The target is a secretion system C-terminal sorting domain-containing protein from the Bacteroidota/Chlorobiota group.

Target sequence: MNFSLPEDGKVKVIIYDILGREVKRLINSEFRSAGRYTVEFNGAGLPSGVYFYKLVAGKFFQTKRMVLIK

Starting nanobody, numbered sequentially along the chain: QVQLQESGGGLVQAGGSLRLSCAASERISSFVFVGWFRQAPGREREFLAQIIISDGSTYYAESVKDRTTISRDNAKNTVYLEMNNLNADDTGIYFCAAVFRGESDDDGLYDYWGQGTQVTVSS

Predicted starting complex, target first:
């Protein structure tokens, strides 16, 4: 997963299942400089299905749907 | 603050159909997606269907996909759930939930949940 930060700040990247339950925190309120980033989503131990990531960085928000196929 | 209001529940005969509405207090174009869920007494909440607002693409739980339709009407700010061939196992409280496109105060995925509407299936 790739994202761009327009400004320096603390970042959260959280993975949810279809019911909205948190399954992983890839980044948990860690400071990042403005720039372009890649965060690996490792689906090991998760069943096949639909997942979502939610990015929160200051006023910047992004939620996207992902499909995990095994 | 966005409000979601479900309606269309009530008593339904087995073999019948339900048609639920989820009305939003803001334009639904403000959401990334909207989903429908249900919960029977003593059971965990169950996902039924989801629609992506921008392109209308849909996703259904396998257990109900052959008899369920989710749709939207942007002009009415409403998302609909239709389910046919109802049986007693479909009895429960039906909820809609939405993911907001903008700023969110919570860590959770779904930013807004409706209050729920009761559906009861009798034989």
């Amino acid at each position: 997963m790739n994202f761009s930060l327009p400004e320096d700040g603390k970042v959260k990247v959280i993975i949810y299942d279809i019911l909205g339950r948190e399954v992983k925190r890839l980044i948990n309120s860690e400071f990042r400089s403005a720039g372009r980033y890649t965060v690996e989503f490792n689906g090991a131990g998760l069943p096949s299905g639909v997942y979502f990531y939610k990015l929160v960085a200051g006023k910047f928000f992004q939620t996207k749907r992902m499909v995990l196929i095994k | 603050q966005v409000q979601l209001q479900e309606s269309g529940g009530g008593l339904v005969q087995a073999g019948g159909s339900l048609r639920l509405s989820c009305a939003a207090s803001e334009r639904i174009s403000s959401f990334v997606f909207v989903g429908w869920f249900r919960q029977a007494p003593g059971r965990e909440r169950e996902f039924l269907a989801q629609i992506i607002i921008s392109d209308g693409s849909t996703y259904y739980a396998e257990s109900v996909k052959d008899r369920t339709t989710i749709s939207r009407d942007n002009a009415k700010n409403t998302v609909y759930l239709e389910m046919n061939n109802l049986n007693a196992d479909d009895t429960g409280i039906y909820f809609c939930a939405a993911v907001f496109r903008g700023e969110s105060d919570d860590d959770g995925l779904y930013d807004y949940w409706g209050q729920g509407t009761q559906v009861t299936v009798s034989s």

All structures and mutational effects described here are computed predictions rather than measurements.

## Mutant 1: D111H

The binder's Asp111, in CDR3, forms a salt bridge with the target's Lys54. There is reason to expect that D111H makes binding neither stronger nor weaker. His111 hydrogen-bonds to the same lysine, which may compensate for the lost charge pair, and the binder's Gln50 gains a hydrogen bond to target Arg65. The starting design remains the incumbent.

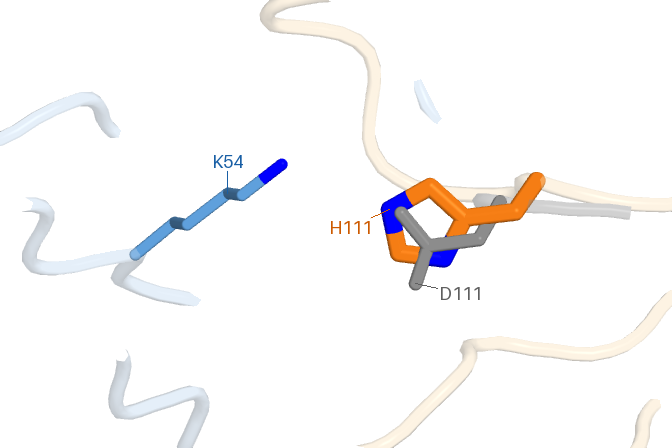
D111H beside target Lys54, with the old side chain in gray, the new one in orange and target residues in blue. Dashes in these pictures mark polar contacts in a single prediction; the text follows the consensus of the predictions, so the two can differ.

## Mutant 2: I52D

Ile52, in the binder's CDR2, only grazes the target's Arg65. The binder with I52D is predicted to outbind the incumbent, and replaces it. Asp52 itself still makes little contact, but the binder's Phe33 now packs on Arg65 while Gln50 and Ser57 hydrogen-bond to it. A nearby negative charge may help settle the arginine among these neighbors.

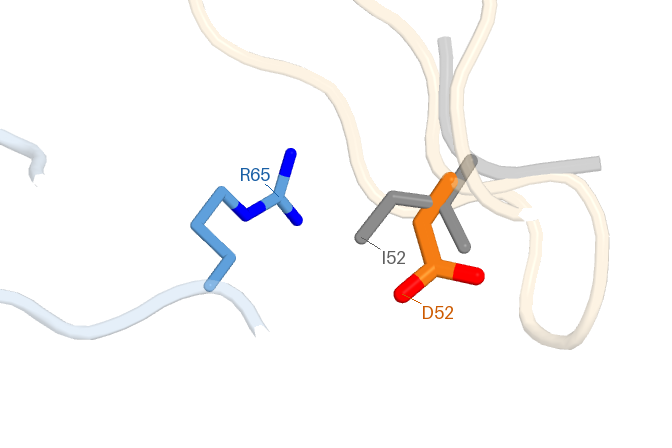
I52D with target Arg65.

## Mutant 3: G108D

Gly108 of CDR3 makes a backbone hydrogen bond to target Lys54. Following G108D, the modelled binder holds the target about as strongly as before. Asp108 keeps that bond and adds no salt bridge, so its carboxylate apparently finds no use here. The mutation is not retained.

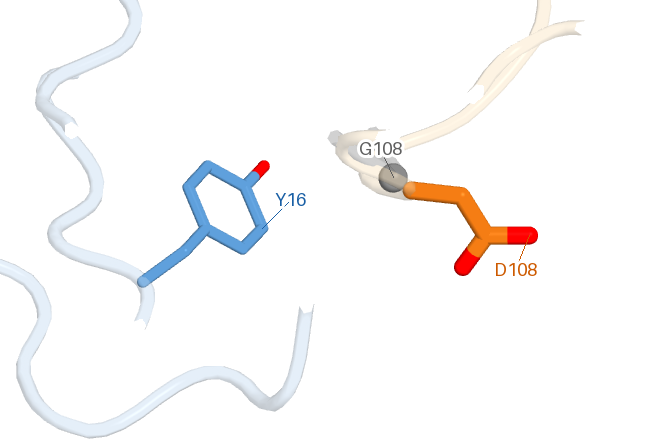
G108D with target Tyr16.

## Mutant 4: L109V

The CDR3 residue Leu109 packs against the target's Tyr16, Gly20 and Phe52. With L109V, predicted binding is essentially unaffected, and the incumbent stands. The shorter valine reaches the same residues. Nearby, the binder's Gly108 gains a backbone hydrogen bond to Tyr16 and its Tyr110 packs on Phe52, perhaps offsetting the loss of its Asp111 salt bridge and of Tyr59 packing on target Ile18.

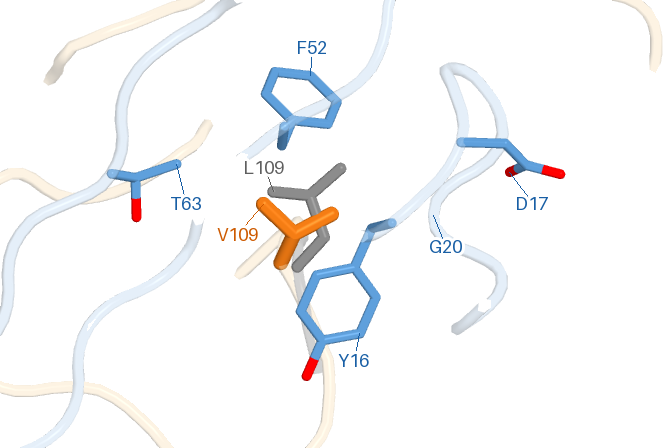
L109V among target Tyr16, Asp17, Gly20, Phe52 and Thr63.

## Mutant 5: G108V

The binder's Gly108, held to target Lys54 through its backbone, is now replaced by valine. Computed against the incumbent, G108V is positive for binding and is carried forward. Val108 makes backbone hydrogen bonds to both Tyr16 and Lys54 of the target. Its β-branched side chain may favor an extended backbone suited to these strand residues, a preference that glycine and aspartate lack.

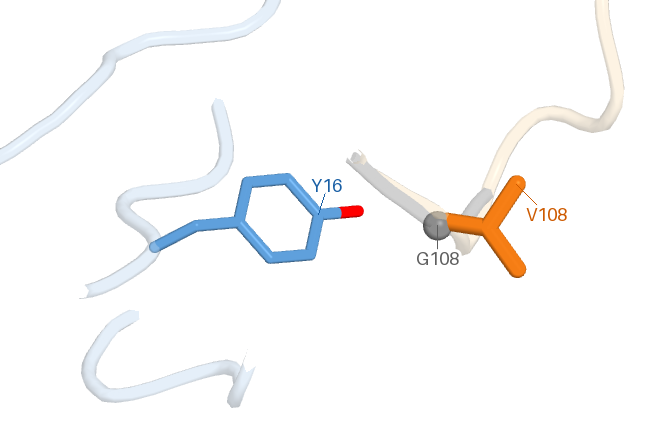
G108V with target Tyr16.

## Mutant 6: S57W

Ser57, in CDR2, hydrogen-bonds to the target's Arg65. S57W is expected to improve binding, and the mutant becomes the incumbent. Trp57 packs on target Val50 and Arg65, and the binder's Asp52 and Asp55 now form salt bridges with the arginine, although Gln50 loses its hydrogen bond to it. The broad indole ring plausibly covers the valine while holding the arginine within reach of the carboxylates.

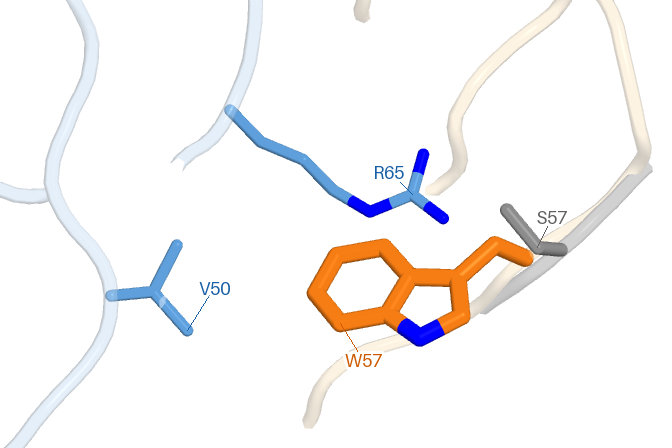
S57W with target Val50 and Arg65.

## Mutant 7: D111S

In the present incumbent, Asp111 makes only marginal contact with target Lys54. There is reason to expect that D111S makes binding weaker, so it is set aside. Ser111 has no stable partner, and CDR3 contacts shift: Asp106 loses a salt bridge to target Lys12, and Val108 its backbone bond to Tyr16. Serine may be too short to engage Lys54 as aspartate and histidine can.

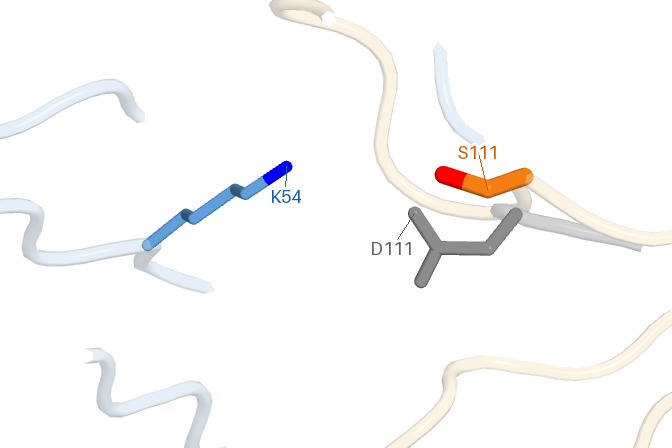
D111S with target Lys54.

## Mutant 8: G102I

Gly102, in CDR3, lies at the edge of contact with the target's Phe61. The binder with G102I is predicted to underperform the incumbent and is dropped. Ile102 comes no closer to packing on Phe61. The binder's Asp111 regains its salt bridge, but Val108 loses its bond to target Tyr16 and Tyr110 releases Ile18. These distant losses suggest that the loop relies on glycine's conformational freedom.

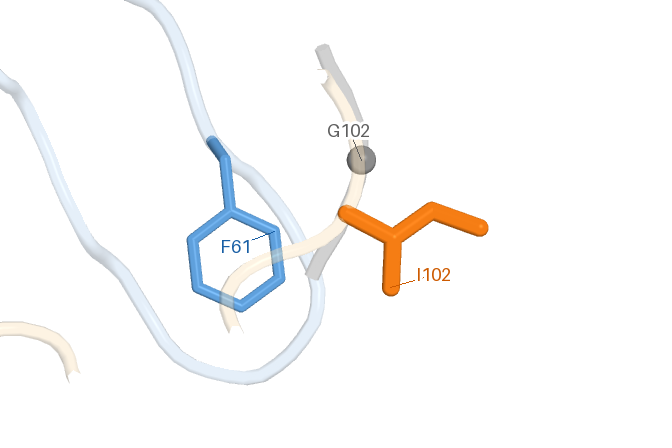
G102I with target Phe61.

## Mutant 9: Y110T

The binder's Tyr110, in CDR3, packs along the target loop of Ile18, Leu19 and Gly20, and hydrogen-bonds to the Ile18 backbone. Following Y110T, predicted binding is far weaker, and the tyrosine is kept. The mutant cannot be placed reliably on the target, so its contacts are unknown. Threonine retains a hydroxyl but presumably lacks the reach and surface to cover this nonpolar loop.

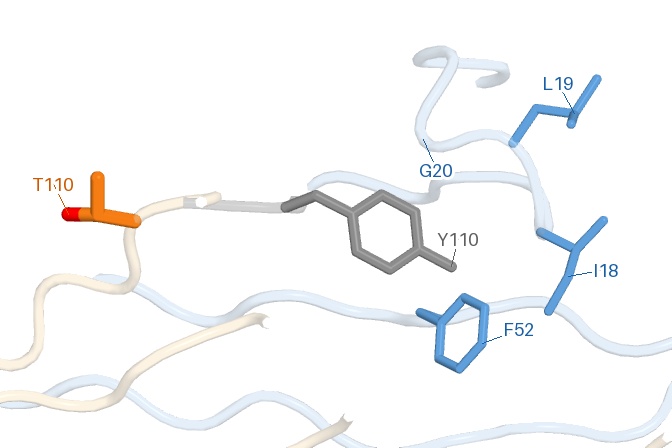
Y110T laid onto the earlier design's pose, with target Ile18, Leu19, Gly20 and Phe52.

## Mutant 10: D107N

Asp107 of CDR3 forms salt bridges with target Lys12 and Arg25, and a backbone hydrogen bond with Tyr16. In the case of D107N, computed binding hardly moves, and the incumbent stays. Asn107 is left with a hydrogen bond to Arg25. The contacts do not explain why so much can be lost so cheaply, although salt bridges exposed to water often contribute little.

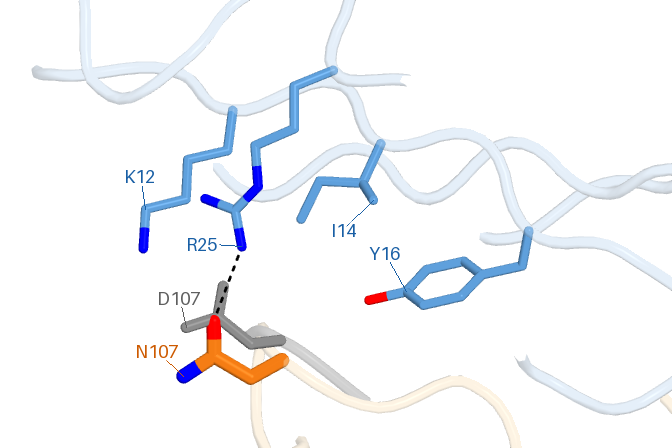
D107N among target Lys12, Ile14, Tyr16 and Arg25.

## Mutant 11: D105F

The binder's Asp105, also in CDR3, makes a backbone hydrogen bond to target Lys54. Set against the incumbent, D105F is computed to be negative for binding and is discarded. Phe105 finds no lasting contact. Some neighbors gain contacts, but the binder's Asp106 loses its bridge to target Lys12, and Tyr110 stops packing on Ile18 and Leu19. A bulky ring without a partner probably disturbs the loop.

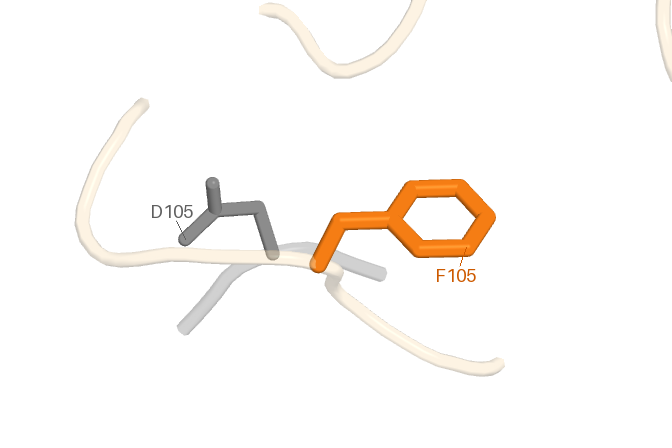
D105F, with no target residue close enough to be drawn.

## Mutant 12: G102R

The binder's Gly102, which only skirts target Phe61, is changed to arginine. G102R is expected to weaken binding severely and is not adopted. No dependable bound arrangement emerges. Together with the isoleucine result, this suggests that the loop accommodates a large side chain poorly here, and a positive charge near target Lys54 may add to the cost.

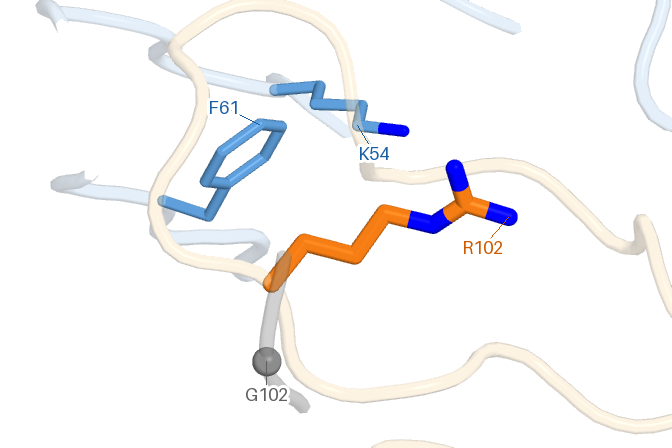
G102R laid onto the earlier design's pose, with target Lys54 and Phe61.

## Mutant 13: D106A

Asp106, in CDR3, forms a salt bridge with target Lys12 and packs on Val56. There is reason to expect that D106A makes binding stronger, and it joins the incumbent. Ala106 packs on both residues and makes a backbone hydrogen bond to target Tyr16. The binder's Leu109 and Asp111 engage target Lys54, while Ser104 lets go of it. A small nonpolar side chain seems to seat the loop better, outweighing the lost charge pair.

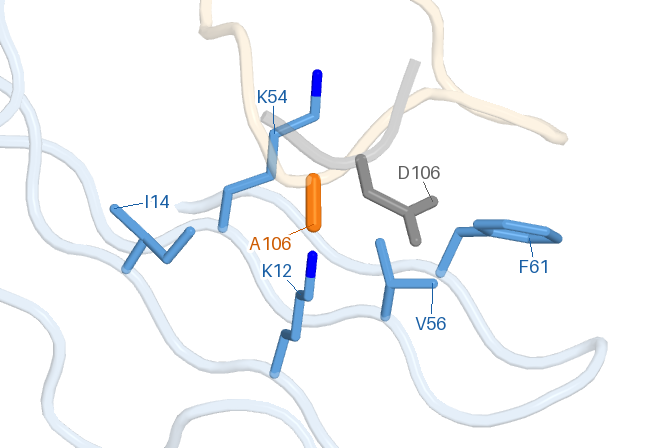
D106A among target Lys12, Ile14, Lys54, Val56 and Phe61.

## Mutant 14: Q50L

Gln50, in the binder's CDR2, packs on the target's Phe52. The binder with Q50L is predicted to outbind the incumbent and takes its place. Leu50 packs on the same ring, and the binder's Ser104 recovers its hydrogen bond to target Lys54. Leucine probably suits this aromatic surface better than a polar amide that no longer bonds to target Arg65.

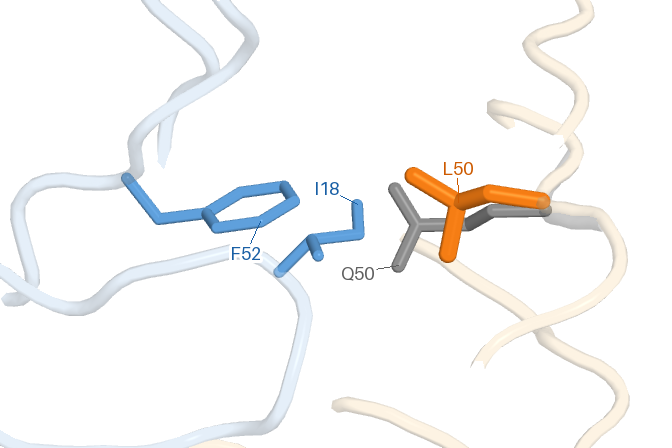
Q50L with target Ile18 and Phe52.

## Mutant 15: F33Y

Phe33, in CDR1, packs against target Phe52, Thr63, Lys64 and Arg65. Following F33Y, the binder is predicted to bind about as strongly as before, so phenylalanine stays. Tyr33 hydrogen-bonds to Arg65, including its backbone, and still packs on it and on Phe52, but no longer on Thr63 or Lys64. The polar gain and the packing loss appear to cancel.

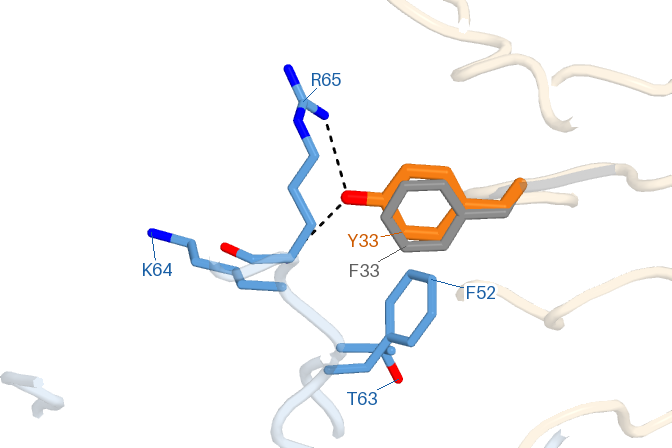
F33Y among target Phe52, Thr63, Lys64 and Arg65.

## Mutant 16: D107E

The binder's Asp107 still bridges target Lys12 and Arg25 and bonds to Tyr16 through its backbone. As for D107E, modelled binding is practically unchanged, and the incumbent is retained. Glu107 preserves these interactions, although its charge comes close to the like charge of target Glu22. As with asparagine, the position appears tolerant of related polar side chains.

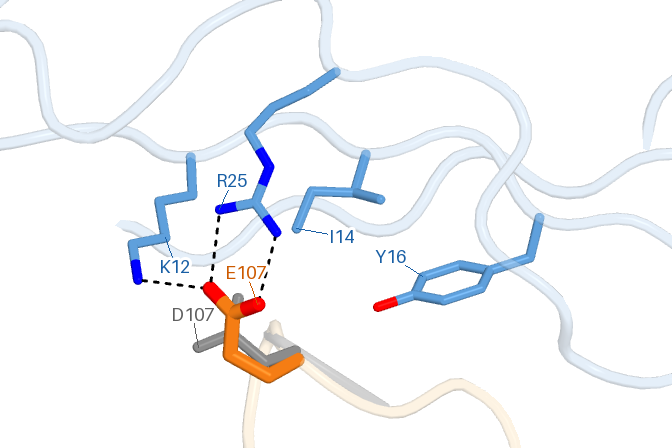
D107E among target Lys12, Ile14, Tyr16 and Arg25.

## The resulting design

The best design combines Q50L, I52D, S57W, D106A and G108V. It is predicted to bind far better than the starting nanobody, with a confidently modelled interface.

Final sequence: QVQLQESGGGLVQAGGSLRLSCAASERISSFVFVGWFRQAPGREREFLALIDISDGWTYYAESVKDRTTISRDNAKNTVYLEMNNLNADDTGIYFCAAVFRGESDADVLYDYWGQGTQVTVSS

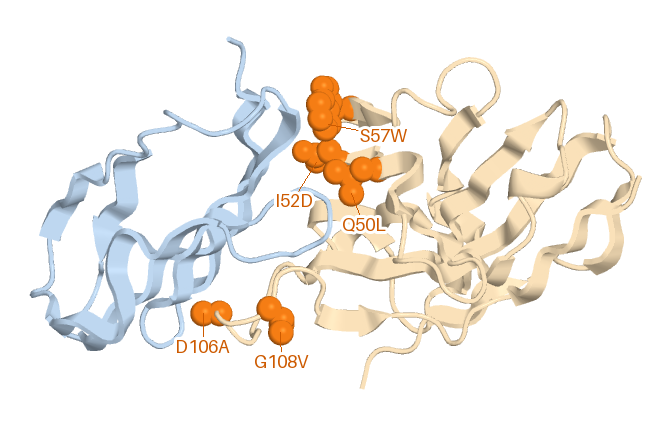
The whole final complex, with the target in pale blue, the binder in pale orange and side chains that differ from the start as orange spheres.

## What the target asks of a binder

The predictions favor nonpolar cover for the target's hydrophobic surface. Tyr110 on the target's Ile18–Gly20 loop appears especially important, and framework residues Phe37 and Phe47 rest on the same loop, though they are untested. Target Phe52 is met by an aromatic ring at binder position 33, leucine at 50, and leucine or valine at 109. Target Arg65 is best served by a combination of shape and charge, with Trp57 packing against it and Asp52 and Asp55 forming salt bridges.

Along the target's Tyr16 and Lys54, the predictions favor a CDR3 that makes backbone hydrogen bonds, helped by alanine at 106 and valine at 108. Individual salt bridges seem less critical here: position 107 accepts aspartate, asparagine or glutamate, and 111 accepts aspartate or histidine, both able to reach Lys54. The changes to avoid are bulky replacements for Gly102, phenylalanine at 105, and shortening Tyr110 to threonine or Asp111 to serine. Even residues that make little direct contact can matter to predicted binding, probably because they shape the loop that carries so much of the interface.